# Interface edits in a nanobody designed against a Rhizobium DUF768 protein

The starting design was a nanobody (VHH) modelled with all three CDR loops against a mostly helical surface of a DUF768 domain-containing protein from Rhizobium. Every structure and binding outcome described here was computed, and none was measured.

Target sequence, possibly one domain of the protein: MSLNLLNLPELSERHIEMLAKVIADWCGANAIDADGDCAQAAYAAAVDLLSANIDLSACQLRQALDLRMAENKREEPSS

Starting design: QVQLVETGGGLVQPGGSLRLSCTASGFIFIIFNMNWVRQAPGKGLEWLSRIRPGGGKTKYADSVKGRFTISRDNAKNTLYLQMNSLQPDDTAVYFCARDSYPSSVDDYEFASWGQGTQVTVSS

Here is the predicted structure of the unmutated complex.
């Protein structure tokens, strides 16, 4: 049984600031409304990625997020 | 949809304290700078304080510095304002407000705010 070591309340200030920046930059780069469902999905994905590897840099987190969101798109063909 | 609901206002004597809360829904609370503003009777909006997503970086208007403390609980999607040493001049409707874009540095253009909570300071 793996530990669920992280939830949002226990992230450091630095990691919360990193998440906020990565999501803002991702939304801007993809022309995504920060209040929409796609931004919610990107946020959830970024939290999952960071929870799996807390030592990611902002750059590494962004690269992982880009890949994850591209994979999600392929799994939901045109609907 | 974006929703901000302020609570915790009321009547308090000079020198008293109140803690205001703002519950957020409909957006990703943790990635936005959050603010408190107020509007005294017959006056315009006055910005009071701002807090960054991480909660550790804050700014205050000179009129409230040292008396008011902004904080946030990102797990509860809630913004707080602890108000101490209240005086009659603090009488106003208090609003929480979200910045226009997530995590923008020094962007004080507010996209959303709540209906406000009344704070009245009188003896």
């Amino acid at each position: 049984m793996s530990l669920n070591l992280l939830n949002l309340p226990e992230l450091s200030e630095r990691h919360i600031e990193m998440l906020a920046k990565v999501i803002a930059d991702w939304c801007g780069a993809n022309a995504i409304d920060a209040d929409g469902d796609c931004a919610q999905a990107a946020y959830a994905a970024a939290v999952d990625l960071l929870s799996a590897n807390i030592d990611l840099s902002a750059c590494q987190l962004r690269q992982a997020l880009d890949l994850r969101m591209a994979e999600n798109k392929r799994e939901e063909p045109s609907s | 949809q974006v929703q901000l609901v302020e609570t915790g206002g009321g009547l308090v004597q000079p020198g008293g304290s109140l803690r205001l809360s703002c519950t957020a829904s409909g957006f990703i609370f943790i990635i936005f700078n959050m603010n408190w503003v107020r509007q005294a009777p017959g006056k315009g909006l006055e910005w009071l304080s701002r807090i960054r997503p991480g909660g550790g970086k804050t700014k205050y208007a000179d009129s409230v510095k040292g008396r008011f403390t902004i904080s946030r609980d990102n797990a509860k999607n809630t913004l707080y304002l602890q108000m101490n040493s209240l005086q009659p001049d603090d009488t106003a409707v208090y609003f929480c407000a979200r910045d226009s874009y997530p995590s923008s540095v020094d962007d004080y253009e507010f996209a959303s705010w709540g209906q406000g909570t009344q704070v009245t300071v009188s003896s």

Residues were numbered sequentially along each chain, without an antibody numbering scheme. CDR1 formed a hydrophobic patch, with binder I28 against target Q40 and Y43, binder I30 against target I16 and Y43, and binder I31 against target A20, I23 and Y43. In CDR2, R52 lay against target E17 and formed a salt bridge with it, the G54 backbone hydrogen-bonded to the same glutamate, and P53 rested on target E17 and A20. In CDR3, R98 formed a salt bridge with target D35, and P102 met target A24 and A34.

A script chose the edits. Each mutant was built from the running best, initially the starting design, and compared with it.

## G54W + R98K

Tryptophan replaced binder G54, whose backbone bonded to target E17, and lysine replaced binder R98, the salt-bridge partner of target D35. The mutant was inferior by the score. It could not be placed reliably on the target. Crowding by the indole or the shorter reach of lysine might have been responsible, but the paired edits left this unresolved.

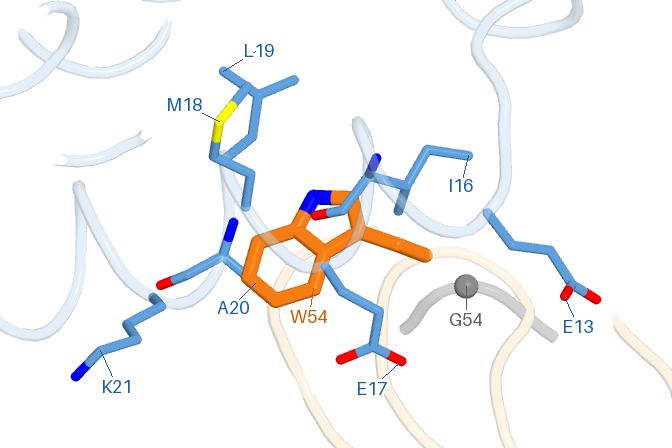
G54W laid onto the earlier design's pose, with the old residue in gray, the new side chain in orange and target residues, including E13, I16, E17 and A20, in blue. In every panel, a dashed line is a polar contact in that particular model; some don't hold up in repeat predictions, and the text doesn't count them.

## I28R + I30V

Both edits fell in CDR1, where I28 touched target Q40 and Y43 and I30 touched target I16 and Y43. The result was a poorer predicted binder, with an uncertain binding geometry. Adding a charge and shortening a neighboring side chain plausibly disturbed the nonpolar cover over target Y43, although neither edit was tested alone.

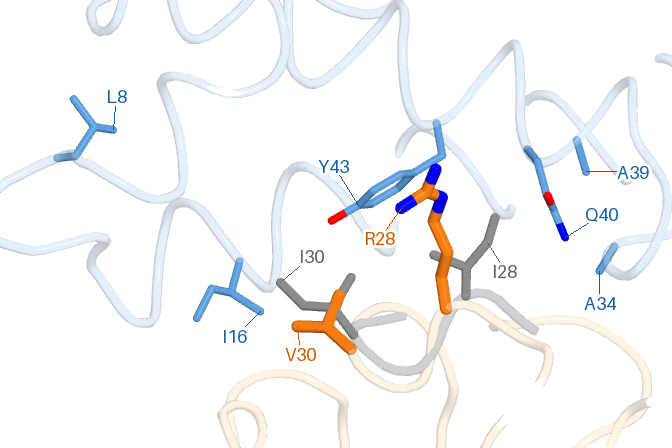
I28R + I30V near target I16, A39, Q40 and Y43.

## I31L

Binder I31, which lay against target A20, I23 and Y43, was changed to its isomer leucine. This mutant was superior by the score and became the running best. L31 kept the contacts with target A20 and I23 but lost Y43, while binder I30 gained a contact with target A20. Moving the side-chain branch one carbon outward may have let CDR1 settle more closely against the helix.

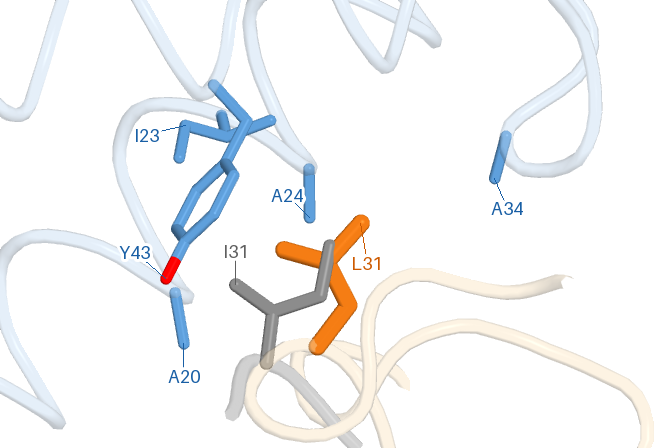
I31L among target A20, I23, A24 and Y43.

## G54L

On the I31L background, leucine replaced G54, the CDR2 residue bonded through its backbone to target E17. The mutant was a far poorer predicted binder, and no dependable pose emerged. With the backbone so close to the target helix, there was probably little room for a bulky side chain.

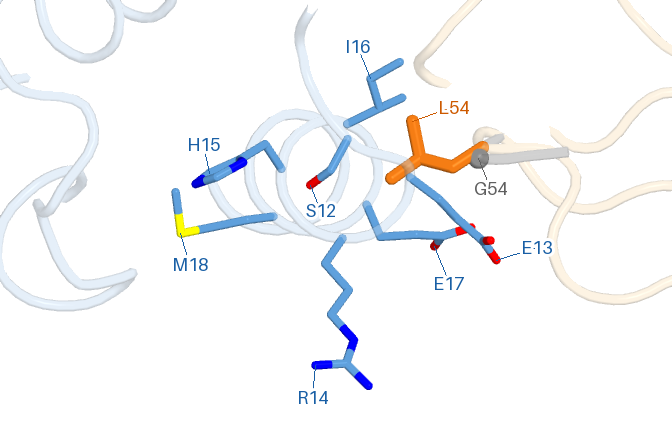
G54L laid onto the earlier design's pose, beside target E13, I16 and E17.

## L31M + G56N

Methionine replaced binder L31, which contacted target A20 and I23, and asparagine replaced G56 in CDR2, whose backbone hydrogen-bonded to target E13 in the running best. By the score, the pair was inferior. M31 touched target I23 and A24, leaving A20, and N56 only grazed target E13. Either the shifted packing or the missing hydrogen bond could have accounted for the decline.

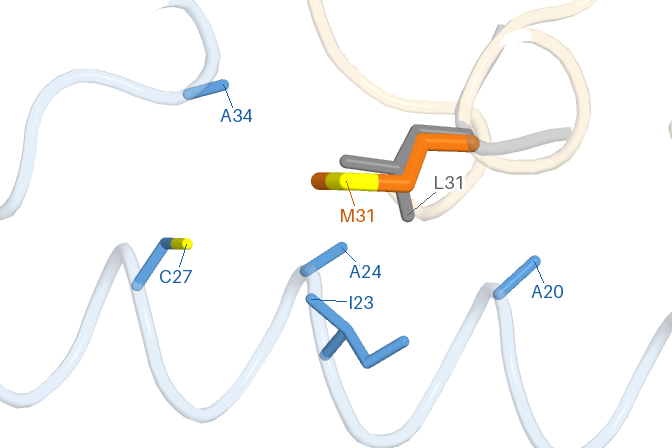
The L31M edit with target A20, I23 and A24.

## G56E

Binder G56, with its backbone hydrogen bond to target E13, was next changed to glutamate alone. This gave a poorer predicted binder. E56 lay against target E13, bringing negative charges together where the hydrogen bond had been. Loss of that bond, also seen with asparagine, was a likely cause, and repulsion may have added to it.

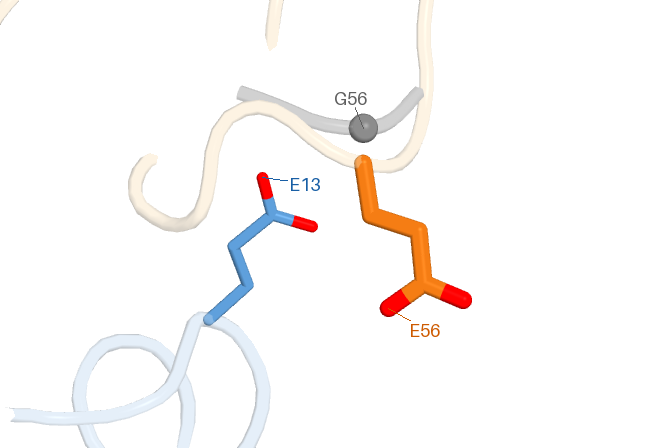
G56E next to target E13.

## S103T

In CDR3, S103 made only glancing contact with target A20 and was replaced by threonine. The mutant was comparable by the score, and the edit was not kept. T103 brushed target K21 and A24, so the added methyl group apparently found no substantial packing.

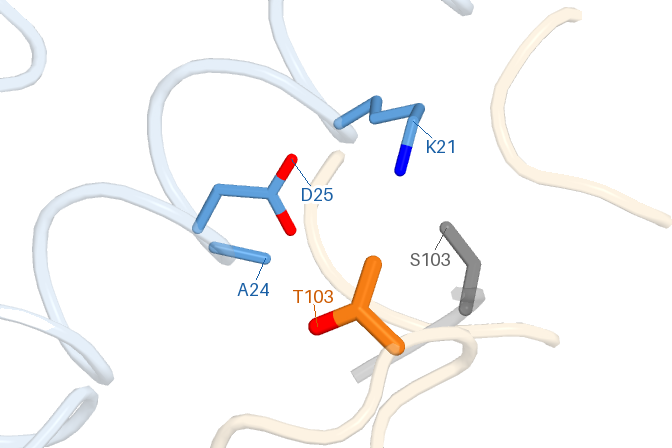
S103T near target K21, A24 and D25, with the old binder laid onto the new pose.

## R52V

Valine replaced R52, the CDR2 arginine that formed a salt bridge with target E17. The mutant was inferior to the running best by the score. V52 still touched the glutamate, but nonpolar contact was presumably a poor substitute for a complementary charge.

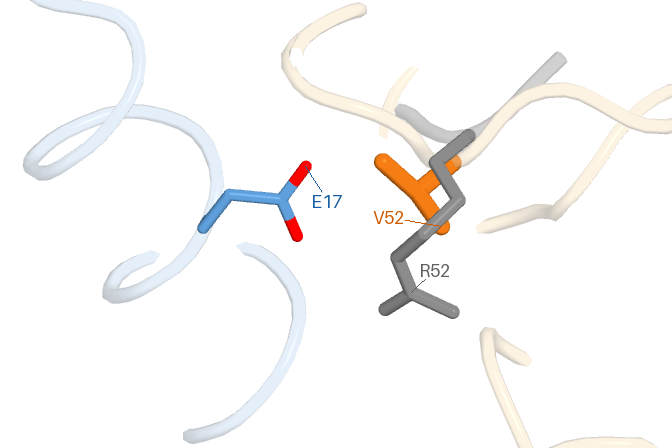
R52V beside target E17.

## R52N

The same binder arginine, paired with target E17, was changed to the polar but neutral asparagine. The outcome was a poorer predicted binder. N52 hydrogen-bonded to target E17. Taken with the valine result, this suggested that the positive charge or long reach of arginine mattered more than contact alone.

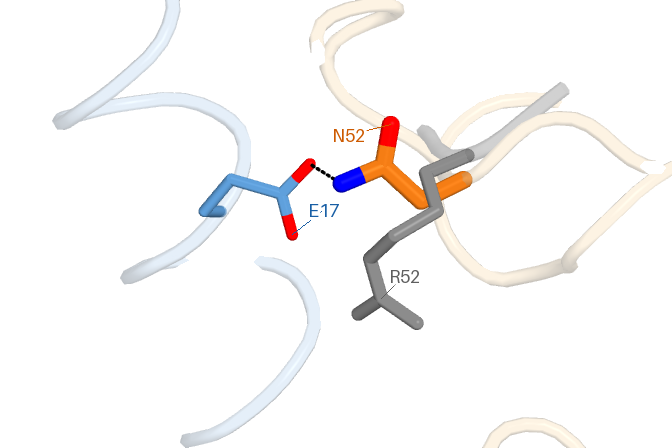
R52N beside target E17.

## P102M

Binder P102, resting against target A24 in the running best, became methionine. This mutant was inferior by the score. M102 made no consistent contact with the target, and binder I30 lost its contact with target A20. The compact proline ring may have both fitted the surface and restrained CDR3 in a way that flexible methionine could not.

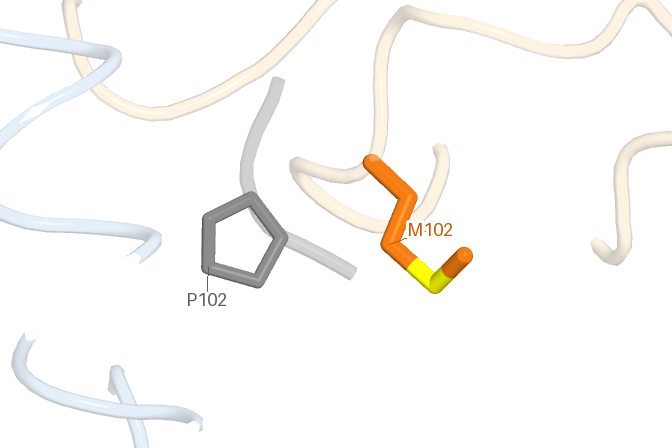
P102M with the old binder laid onto the new pose and no target residue near enough to be drawn.

## G54Y

Tyrosine was placed at binder G54, the site of the backbone hydrogen bond to target E17. The mutant was far inferior by the score, and its position on the target was uncertain. Tryptophan (in a pair), leucine and tyrosine had thus all been unfavorable here, consistent with a tight space or a loop conformation that depended on glycine.

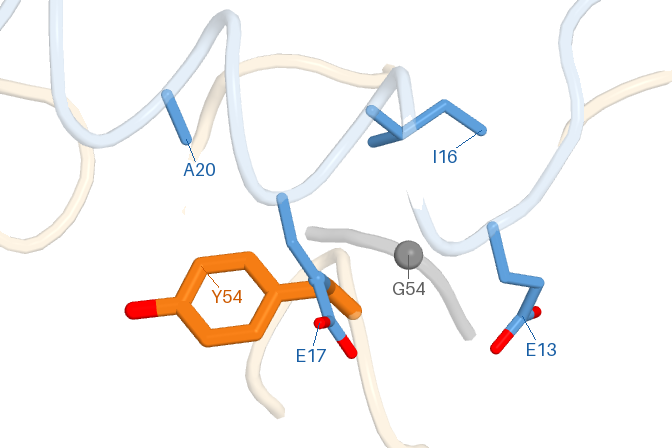
G54Y with target E13, I16, E17 and A20.

## R52W + S104H

Tryptophan replaced binder R52, the charge partner of target E17, while histidine replaced S104 in CDR3, which skimmed target A24 and D25. Together they made a poorer predicted binder. W52 retained only marginal contact with target E17, whereas H104 lay against target A24 and D25 and hydrogen-bonded to the aspartate. Given the other R52 mutants, the lost salt bridge probably outweighed any gain, but the effect of histidine alone remained unknown.

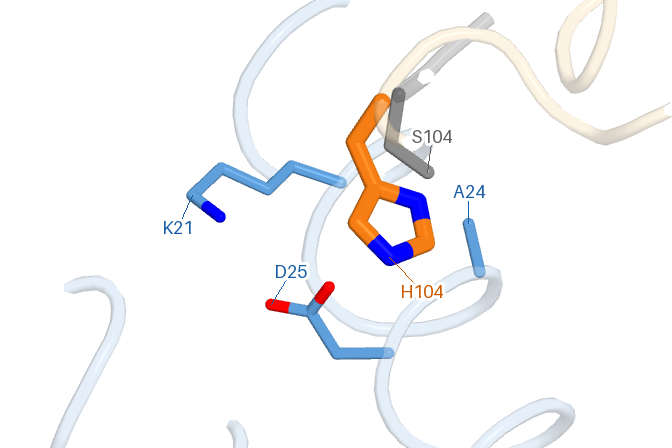
The S104H edit with target K21, A24 and D25.

## S104M

Binder S104, in light contact with target A24 and D25, was changed to methionine. By the score, this mutant was inferior. M104 did not engage the target in any sustained way, and the contact between binder I30 and target A20 disappeared. A long nonpolar side chain may have been ill suited to the surface around the aspartate.

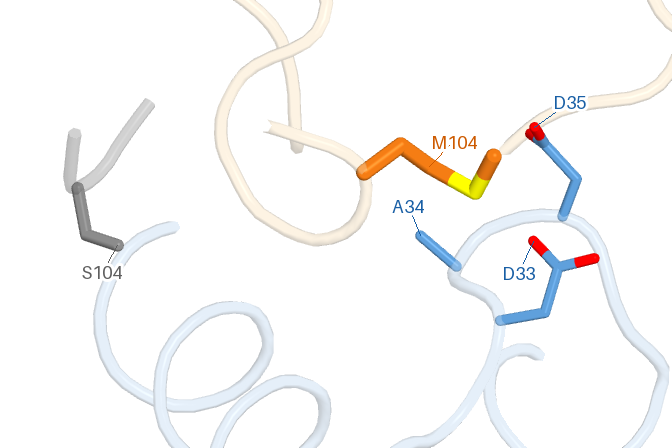
S104M near target D33, A34 and D35, with the old binder laid onto the new pose.

## S103V

Valine replaced binder S103, which only just reached target A20. The mutant was a better predicted binder, so the running best now carried I31L + S103V. V103 packed against target A20, although binder I30 gave up its own contact with that alanine. Valine resembles threonine in shape but has a methyl in place of the hydroxyl. Since threonine had made little difference, the gain probably came from matching a fully nonpolar side chain to the alanine.

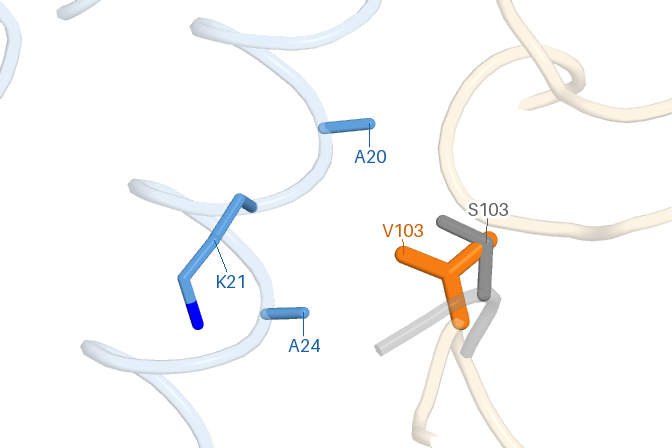
S103V with target A20, K21 and A24.

## I28M

In the new running best, binder I28 sat against target A39, Q40 and Y43. Changing it to methionine produced a far poorer predicted binder. The modelled complex was too uncertain for its contacts to explain the loss. Because both side chains are nonpolar and similar in size, the branched, less flexible shape of isoleucine may have been what this site required.

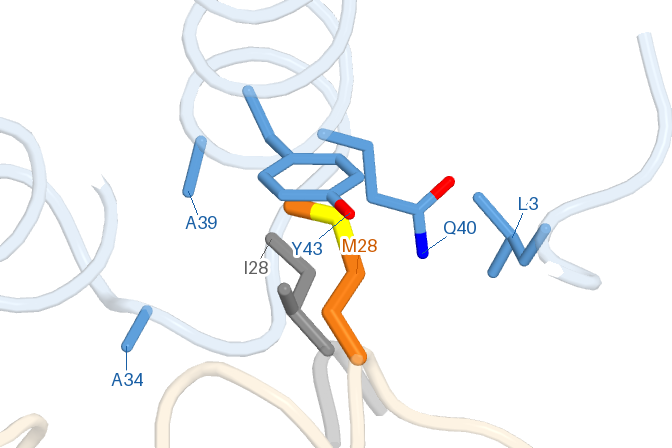
I28M near target A39, Q40 and Y43.

## F27W + F32Y

Two CDR1 phenylalanines were edited together: F27, which grazed target D35 and Q40, became tryptophan, and F32, which grazed target A34 and D35, became tyrosine. The mutant was superior by the score, and both edits were kept. W27 remained peripheral, but Y32 hydrogen-bonded to target D35, and binder S104 gained close contact with target D25. The added tyrosine hydroxyl offered a plausible explanation, although neither edit could be credited separately.

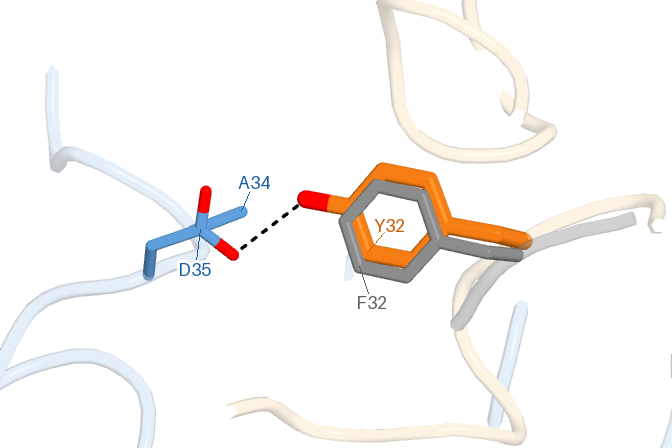
The F32Y edit with target A34 and D35.

## F27W + I31L + F32Y + S103V

The best design of the series carried these four edits and was a far better predicted binder than the starting design. Its interface was modelled with moderate confidence.

Final design: QVQLVETGGGLVQPGGSLRLSCTASGWIFILYNMNWVRQAPGKGLEWLSRIRPGGGKTKYADSVKGRFTISRDNAKNTLYLQMNSLQPDDTAVYFCARDSYPVSVDDYEFASWGQGTQVTVSS

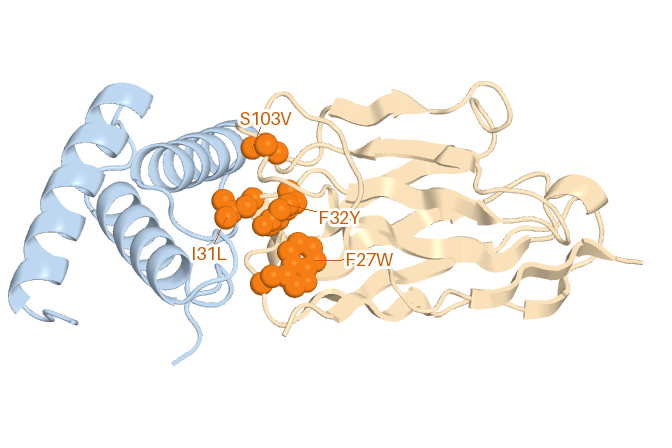
The whole final complex, with the target in pale blue, the binder in pale orange and the side chains that differ from the start as orange spheres.

## What the predictions favored against this target

The predictions favored branched aliphatic side chains over the nonpolar parts of the target helices. In the final design, binder I28 covered target A39, Q40 and Y43, binder I30 covered target I16, L19 and Y43, and binder L31 covered target A20 and I23. Binder P53 and V103 also converged on target A20, and binder P102 lay over target A24 and A34. Shape appeared to matter alongside hydrophobicity, with leucine preferred to isoleucine at position 31 and isoleucine strongly preferred to methionine at 28.

Around this patch, the favored design answered acidic target residues with positive charges or hydrogen-bond donors. Target E17 was met by binder R52 and the G54 backbone, target E13 by the binder G56 backbone, target D35 by binder R98 and Y32, and target D25 by binder S104. Support was firmest for arginine at 52 and glycine at 54, whereas positions 27, 30, 32 and 98 were edited only in pairs.

The changes most strongly disfavored in the binder were bulky side chains at 54 and methionine at 28. The predictions also argued against removing the positive charge at 52, placing an acid at 56 beside target E13, and exchanging the compact P102 or the small, polar S104 for methionine.